# A nanobody against the flagellar rod protein FlgB

The target was FlgB from Chlamydiia, a rod protein of the flagellar basal body. The site comprised two helical stretches and a short adjoining loop, and the binder was a 117-residue nanobody (VHH).

Target sequence: MLSKLGHKNFTLLSKLLDLHSSRHRVHAQNIANVNTPNYRRREFKFNKALRNAMEGGTAAHYKSMQGWVDRPNNTPIRNNGNNVDIDMEMVSMQENSASYEIYSQLYTKRSQAVRSAIKGGM

Starting binder: QVQLQESGGGLVQAGGSLRLSCKASGITLSNRYVTWYRQAPGKERELVALILDESFPVTVDSVKGRFTISRDNVQNTVYLEMNNLKPEDTAVYYCNAYNPRERVHYWGQGTQVTVSS

Predicted complex (target, then binder):
């Protein structure tokens, strides 16, 4: 994936950071509502948008990526009507943070390489 | 040996403040979710706040704006600052440390918080 980014590196990486930040906020919202009666957990998804953008392969495709919020019913509903599973939210949030860190490091390395190329005209 | 030790509980009047501490030995808290739970008499234990290393605090809506969770990695300690306390905050407060990759929960013994009207 990243080796195909060429001139579009910063657009794709910046957008991935934004999408993962949005996903993180949705997990935090679920956790904040773990005790709220009848609350149904939300999920921030962007997998289809990412696949479509990678198939298109242009900066415009990357810039147009958008996620969406879903309300899945794939976790048990507790006696208070709430389906937030704290252990599942923690796992997903940790995975999301790990992905964010990877893309953040790649963004930084690309920025450093560009700056070094600019300075290389000694 | 792993131990989590809560402290800072006590009796306080409504509107008052307390600061709870959860100090760990035998594990480091910096790579774990640290969660405060509370259990009032006759009620189920409920999550109050959590923090992951990297400064991600979350509080449940019922205590939002009144409780603040924070971490001191040098002291291997997590705090729950409780302000504007109400009688319904009366409970035993428990600290829990959890890394989802290990799938192991460590619990403290709890500290009593009593809020009189």
């Amino acid at each position: 994936m990243l080796s195909k980014l060429g001139h579009k590196n910063f657009t794709l990486l910046s957008k991935l950071l934004d999408l993962h930040s949005s996903r993180h906020r949705v997990h935090a919202q679920n956790i904040a509502n773990v005790n709220t009666p009848n609350y149904r957990r939300r999920e921030f998804k962007f997998n289809k948008a990412l696949r479509n953008a990678m198939e298109g392969g242009t900066a415009a495709h990357y810039k147009s990526m958008q996620g969406w919020v879903d309300r899945p019913n794939n976790t048990p509903i507790r006696n208070n009507g709430n389906n937030v599973d704290i252990d599942m939210e923690m796992v997903s949030m940790q995975e999301n943070s790990a992905s964010y860190e990877i893309y953040s490091q790649l963004y930084t390395k690309r920025s450093q390489a560009v700056r070094s190329a600019i300075k290389g005209g000694m | 040996q792993v131990q989590l030790q809560e402290s800072g509980g006590g009796l306080v009047q409504a509107g008052g403040s307390l600061r709870l501490s959860c100090k760990a030995s035998g594990i480091t808290l910096s790579n774990r979710y640290v969660t405060w739970y509370r259990q009032a008499p006759g009620k189920e234990r409920e999550l109050v706040a959590l923090i992951l290393d990297e400064s991600f605090p979350v509080t449940v809506d019922s205590v939002k704006g009144r409780f603040t969770i924070s971490r001191d990695n040098v002291q291997n300690t997590v705090y729950l600052e409780m302000n504007n306390l109400k009688p319904e905050d009366t409970a035993v407060y428990y600290c829990n440390a959890y890394n989802p990759r290990e799938r192991v929960h460590y619990w403290g013994q709890g500290t009593q918080v009593t809020v009189s009207s």

All structures and binding effects described here were computed, and none was measured. Numbering runs sequentially along each chain and follows no antibody scheme. A script chose the edits, always in the binder, and each variant was built from and compared with the best design so far, the incumbent.

## The helix around target M90

The first variant carried T35Y in CDR1, where the threonine had only grazed target M90. Predicted engagement fell sharply relative to the starting design. The variant had no reliable pose, perhaps because a tyrosine ring could not fit in the space of a small side chain.

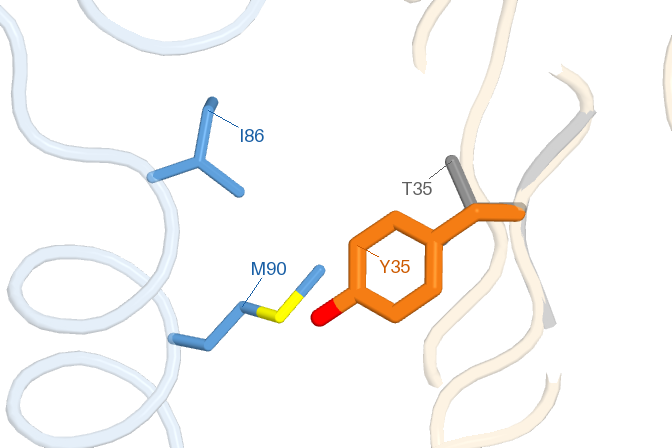
T35Y laid onto the earlier pose near target I86 and M90, with the old side chain gray, the new one orange and target residues blue. Only one of the repeated predictions is pictured each time, with dashes for its possible hydrogen bonds; the description keeps to bonds found in a majority of the models.

Y98K+N99Q changed CDR3, where Y98 had rested against target M90 and N99 had brushed target Q94. The computed verdict on binding was worse. No dependable pose emerged. Replacing a ring with a charged group beside methionine could have been costly, but the two edits were not separated.

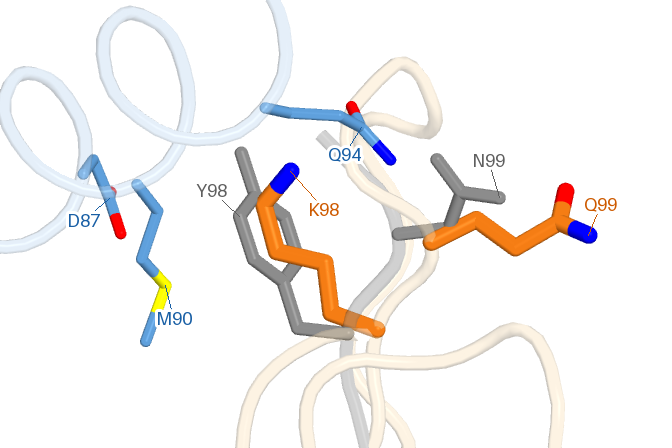
Y98K+N99Q laid onto the earlier pose, with target D87, M90 and Q94.

In Y33F+E54R, the old CDR1 tyrosine had packed against target M90 and M93 and hydrogen-bonded to the M90 backbone, while E54 in CDR2 had no stable contact. The predicted outcome was a gain, and this variant became the incumbent. F33 kept both methionine contacts without the hydrogen bond, and R54 stayed off the target. Phenylalanine suits a nonpolar patch, but neither edit could be credited alone.

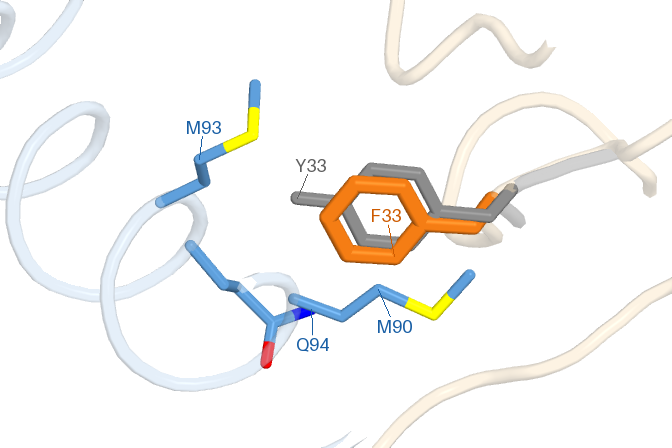
Y33F beside target M90, M93 and Q94.

F33Y+R101S restored the hydroxyl to the ring lying on target M90 and M93, and shortened a CDR3 arginine that skimmed target Q94. Swapping these in left an equally good predicted binder, so the incumbent stayed. Y33 packed on M90 and hydrogen-bonded to the backbone of M90 and Q94, while S101 still skimmed Q94. The polar bonds may only have repaid the cost of taking the hydroxyl out of water.

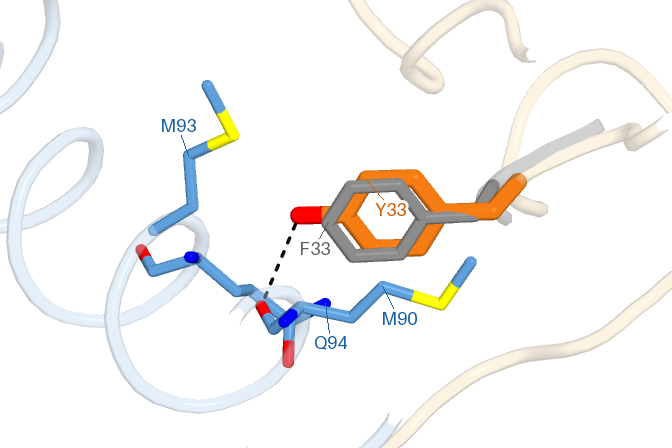
F33Y with target M90, M93 and Q94.

F56E+Y98F altered a CDR2 ring that lay against target H24 and the CDR3 ring on target M90. Modelled in complex, the variant appeared to bind more strongly, and both edits were carried forward. E56 made no lasting contact, whereas F98 spread across target D87, M90 and V91. Binder L52 gained packing on Q94, R103 reached V91, and H105 formed a hydrogen bond to D87. Binder N99 lost a hydrogen bond to Q94, and P100 left M90. Removing the hydroxyl may have let CDR3 settle better, although F56E could also have contributed.

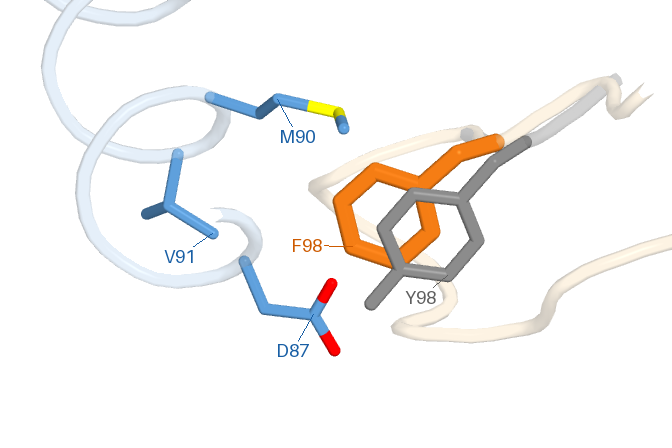
Y98F with target D87, M90 and V91.

## CDR2 and its neighbours across the two helices

L50P replaced a CDR2 leucine that bridged target I31 and M90. Predicted engagement was greatly reduced. P50 touched only I31, and binder L52 moved from target Q94 to M93. Proline is shorter and lacks a backbone NH, so it probably both broke the bridge and disturbed the strand carrying it.

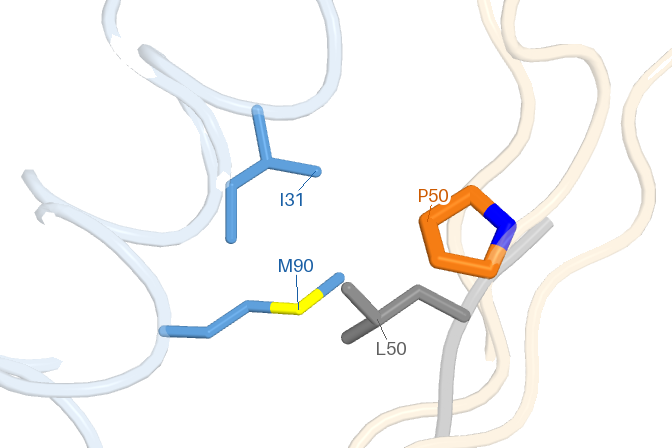
L50P beside target I31 and M90.

F33A removed the ring covering target M90 and M93. The computed binding verdict was steady, and the edit was not kept. A33 still touched M90, binder L52 picked up M93, and binder L50 lost I31. The neighbouring leucine may have partly compensated for the missing ring.

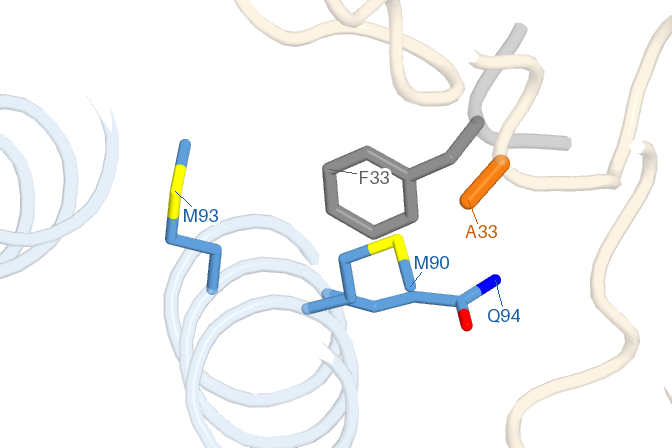
F33A with target M90, M93 and Q94.

F33A+H105Y combined that truncation with a change to the CDR3 histidine that hydrogen-bonded to target D87. Against the incumbent, the predicted outcome was a heavy loss. The complex could not be placed with confidence. Since F33A alone had been tolerated, H105Y was the likely cause, alone or in combination. A longer tyrosine might not present its donor where the aspartate could accept it.

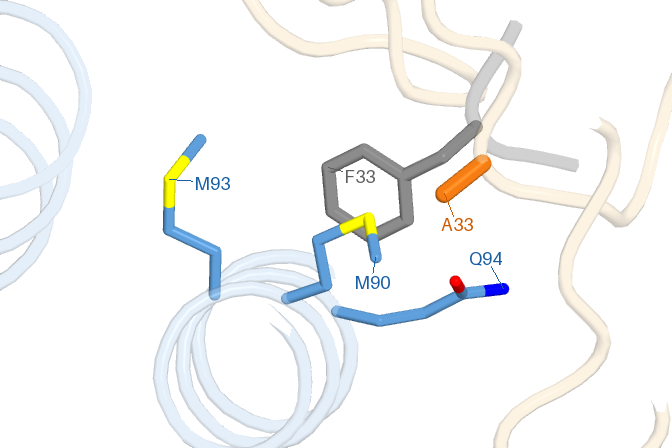
The F33A edit of F33A+H105Y, with target M90, M93 and Q94.

L52F+H105F replaced the CDR2 leucine resting on target Q94 and the histidine bonded to target D87. Swapping these in gave a much weaker predicted binder. F52 still packed on Q94, but F105 hardly reached D87, and binder R103 lost target V91. Phenylalanine cannot donate that hydrogen bond, which again suggested a role for H105, though L52F was never tested alone.

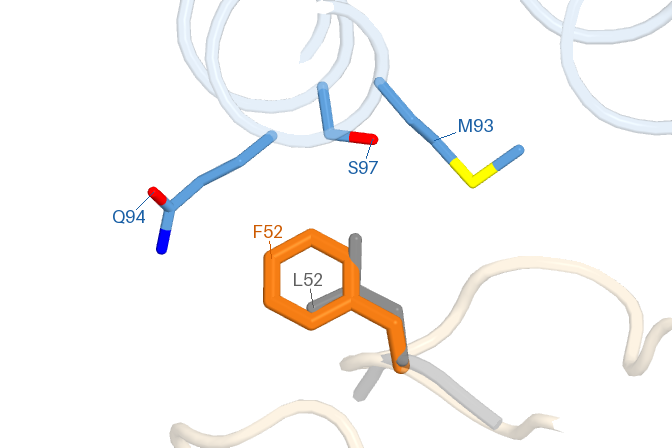
The L52F edit beside target M93, Q94 and S97.

L52Y changed only the leucine against target Q94. In the modelled complex this variant seemed a stronger binder, and it became the incumbent. Y52 packed on the same glutamine with no new partner. A broad ring with a polar tip could suit that surface, but the contacts did not explain the gain.

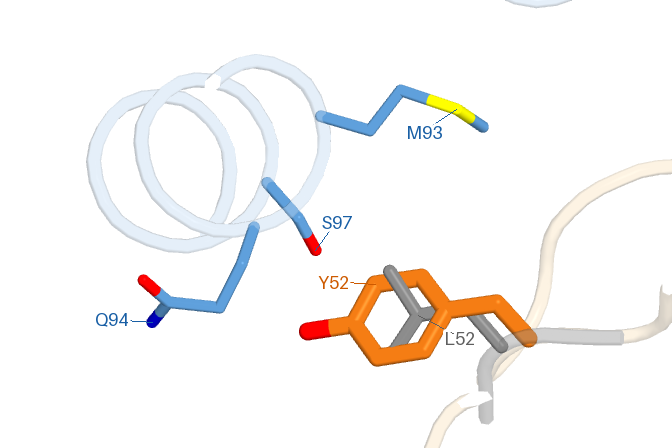
L52Y beside target M93, Q94 and S97.

## The loops around target Q94

Y52A+P100A trimmed the tyrosine on target Q94 and a CDR3 proline on target V91 and Q94. Predicted engagement was comparable to the incumbent's, which was retained. A52 lost steady contact, while A100 kept both partners. A small side chain apparently sufficed at binder position 100, and the tyrosine seemed less necessary than its earlier gain had implied.

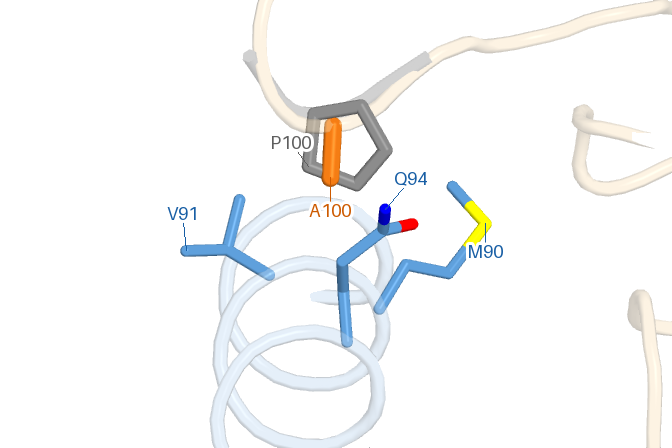
The P100A edit with target M90, V91 and Q94.

F98Y+R103Y changed the ring seated on target D87 and M90 and a CDR3 arginine that grazed target V91. The computed verdict was far worse. The pose shifted, and neither tyrosine held a contact. Binder L47 lost its packing on target V34 and its backbone hydrogen bond to N35, and binder L50 lost I31. Earlier designs had accommodated Y98, so the added ring at 103, or the pair together, may have dislodged CDR3.

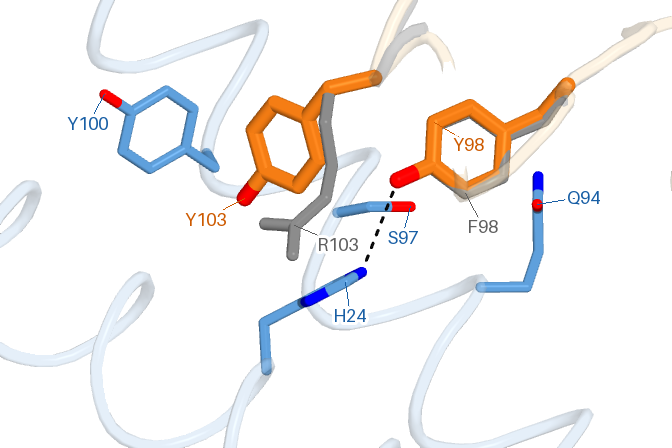
F98Y+R103Y with the old binder laid onto the new pose, showing target H24, Q94, S97 and Y100.

D53P replaced a CDR2 aspartate that only just reached target S97. The predicted binding outcome was a wash, and the edit was dropped. P53 had no persistent contact, suggesting that this position lay outside the important surface.

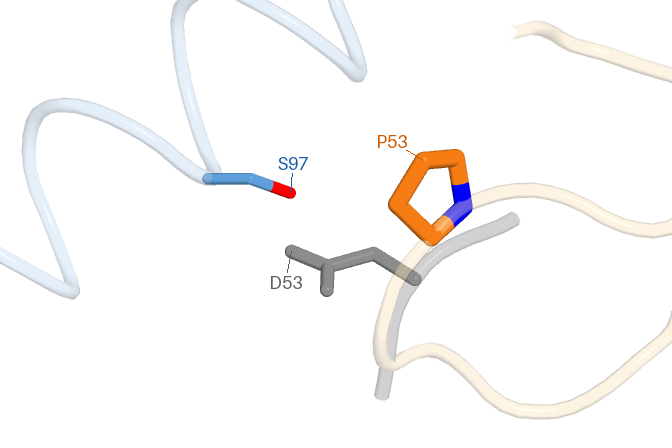
D53P near target S97.

F33W+R101S enlarged the ring that now lay on target M90, M93 and Q94, and shortened the arginine at the edge of Q94. The swap left a weaker predicted binder. W33 packed on both methionines and hydrogen-bonded to the M90 backbone, but S101 made no steady contact and binder L50 lost M90. Since R101S had appeared in a neutral variant, crowding by tryptophan was the more plausible, though unproven, cause.

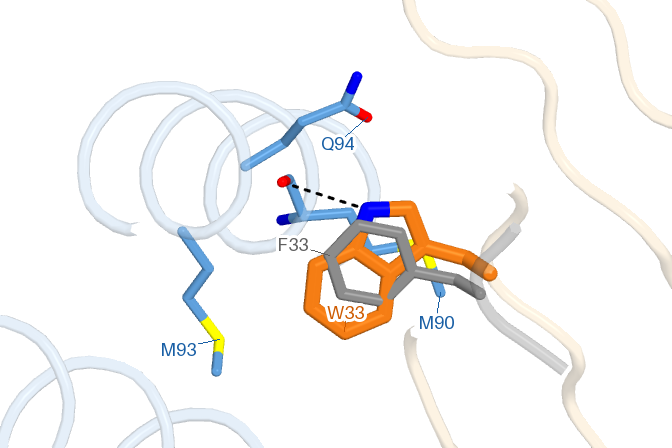
The F33W edit with target M90, M93 and Q94.

R101H changed just the arginine brushing target Q94. Modelled with the target, the variant seemed no different as a binder and was not adopted. H101 touched Q94 as lightly as before, and a new hydrogen bond from binder E46 to target N35 brought no evident benefit. Position 101 was probably too peripheral to matter much.

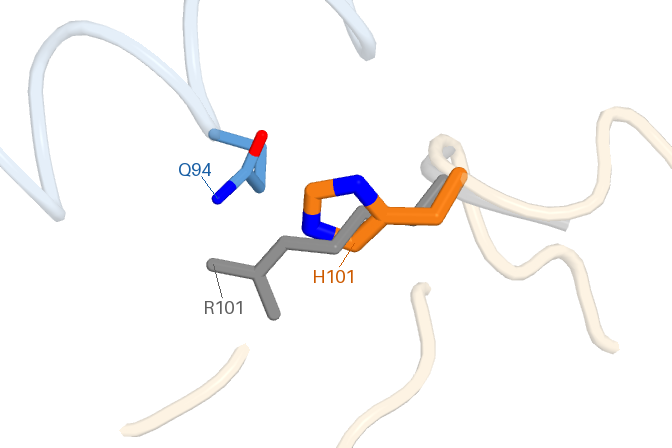
R101H near target Q94.

L50F+R101P altered the leucine spanning target I31 and M90, along with the same arginine beside target Q94. Predicted engagement stayed level, leaving the incumbent in place. F50 packed on target A28, I31 and M93, and P101 settled against Q94, but binder V58 lost A28 and I31. Unlike proline at 50, the ring still spanned both helices, though it seemed to take over its neighbour's contacts more than add to them.

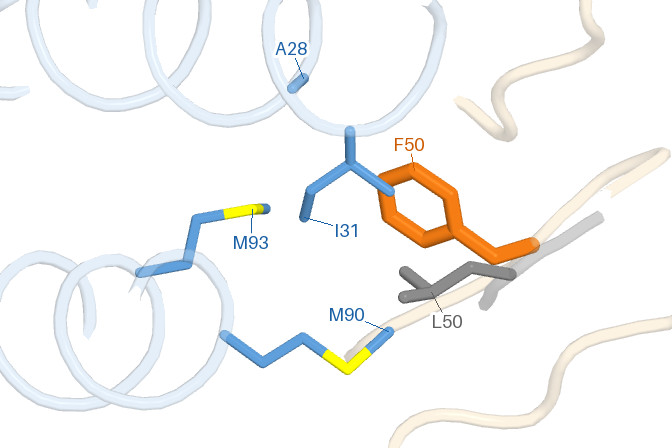
The L50F edit with target A28, I31, M90 and M93.

P100Y+R101N replaced the proline on target V91 and Q94 and the arginine grazing Q94. The computed verdict on binding was worse. Binder Y100 packed on V91 and made a backbone hydrogen bond to Q94, N101 stayed marginal, and binder L47 lost target V34. The bulky ring may have tilted the nanobody away from the target loop, although it was not tested separately.

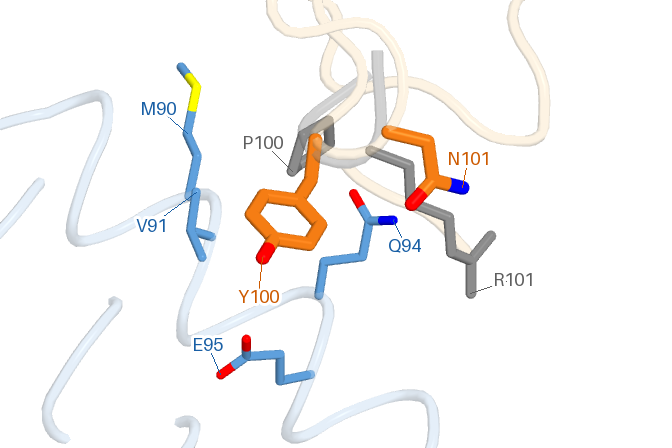
P100Y+R101N with target M90, V91, Q94 and E95.

L29I+Y52A paired an edit to a CDR1 leucine that had no steady contact with removal of the ring on target Q94. The predicted outcome was neither gain nor loss, and the incumbent stood. Neither new side chain held the target. Alanine at 52 had now been tolerated twice, so contact with Q94 alone was unlikely to explain the benefit of L52Y.

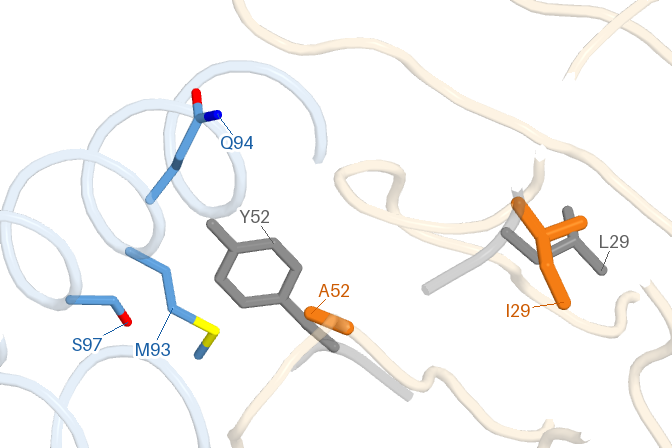
L29I+Y52A, with target M93, Q94 and S97.

## The whole interface

The best design was the L52Y variant, which carried Y33F+L52Y+E54R+F56E+Y98F relative to the start. It was predicted to bind far better than the starting nanobody, with moderate confidence in the modelled interface.

Final binder: QVQLQESGGGLVQAGGSLRLSCKASGITLSNRFVTWYRQAPGKERELVALIYDRSEPVTVDSVKGRFTISRDNVQNTVYLEMNNLKPEDTAVYYCNAFNPRERVHYWGQGTQVTVSS

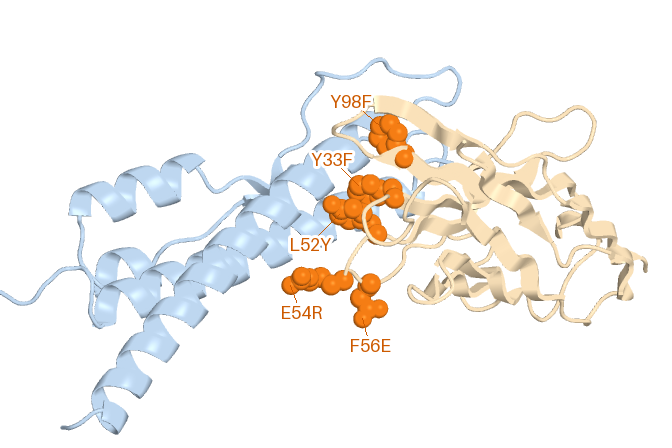
The final complex, with the target pale blue, the binder pale orange and the side chains that differ from the start as orange spheres.

The predictions favored a largely nonpolar surface spanning both helices, centred on target M90 and I31. Binder F98 covered target D87 and M90, and position 50 needed a sizeable hydrophobic side chain, leucine or phenylalanine, to reach both helices. Binder F33 lay on M90, M93 and Q94, although tyrosine and alanine were tolerated there. Binder V58 covered target A28, I31 and A32, and L47 covered I31, V34 and I86, with a backbone hydrogen bond to N35. These last two positions were never edited, so their importance was inferred from contacts.

At the edges, the models favored histidine at binder 105 to hydrogen-bond with target D87, and compact proline or alanine at 100 against V91 and Q94. Tyrosine at 52 outperformed leucine without proving essential, while binder positions 29, 53 and 101 appeared permissive.

The predictions argued most directly against tyrosine at binder 35 and proline at 50. On the weaker evidence of paired edits, they also disfavored tyrosine or phenylalanine at 105, lysine at 98, tryptophan at 33, and tyrosine at 100 or 103.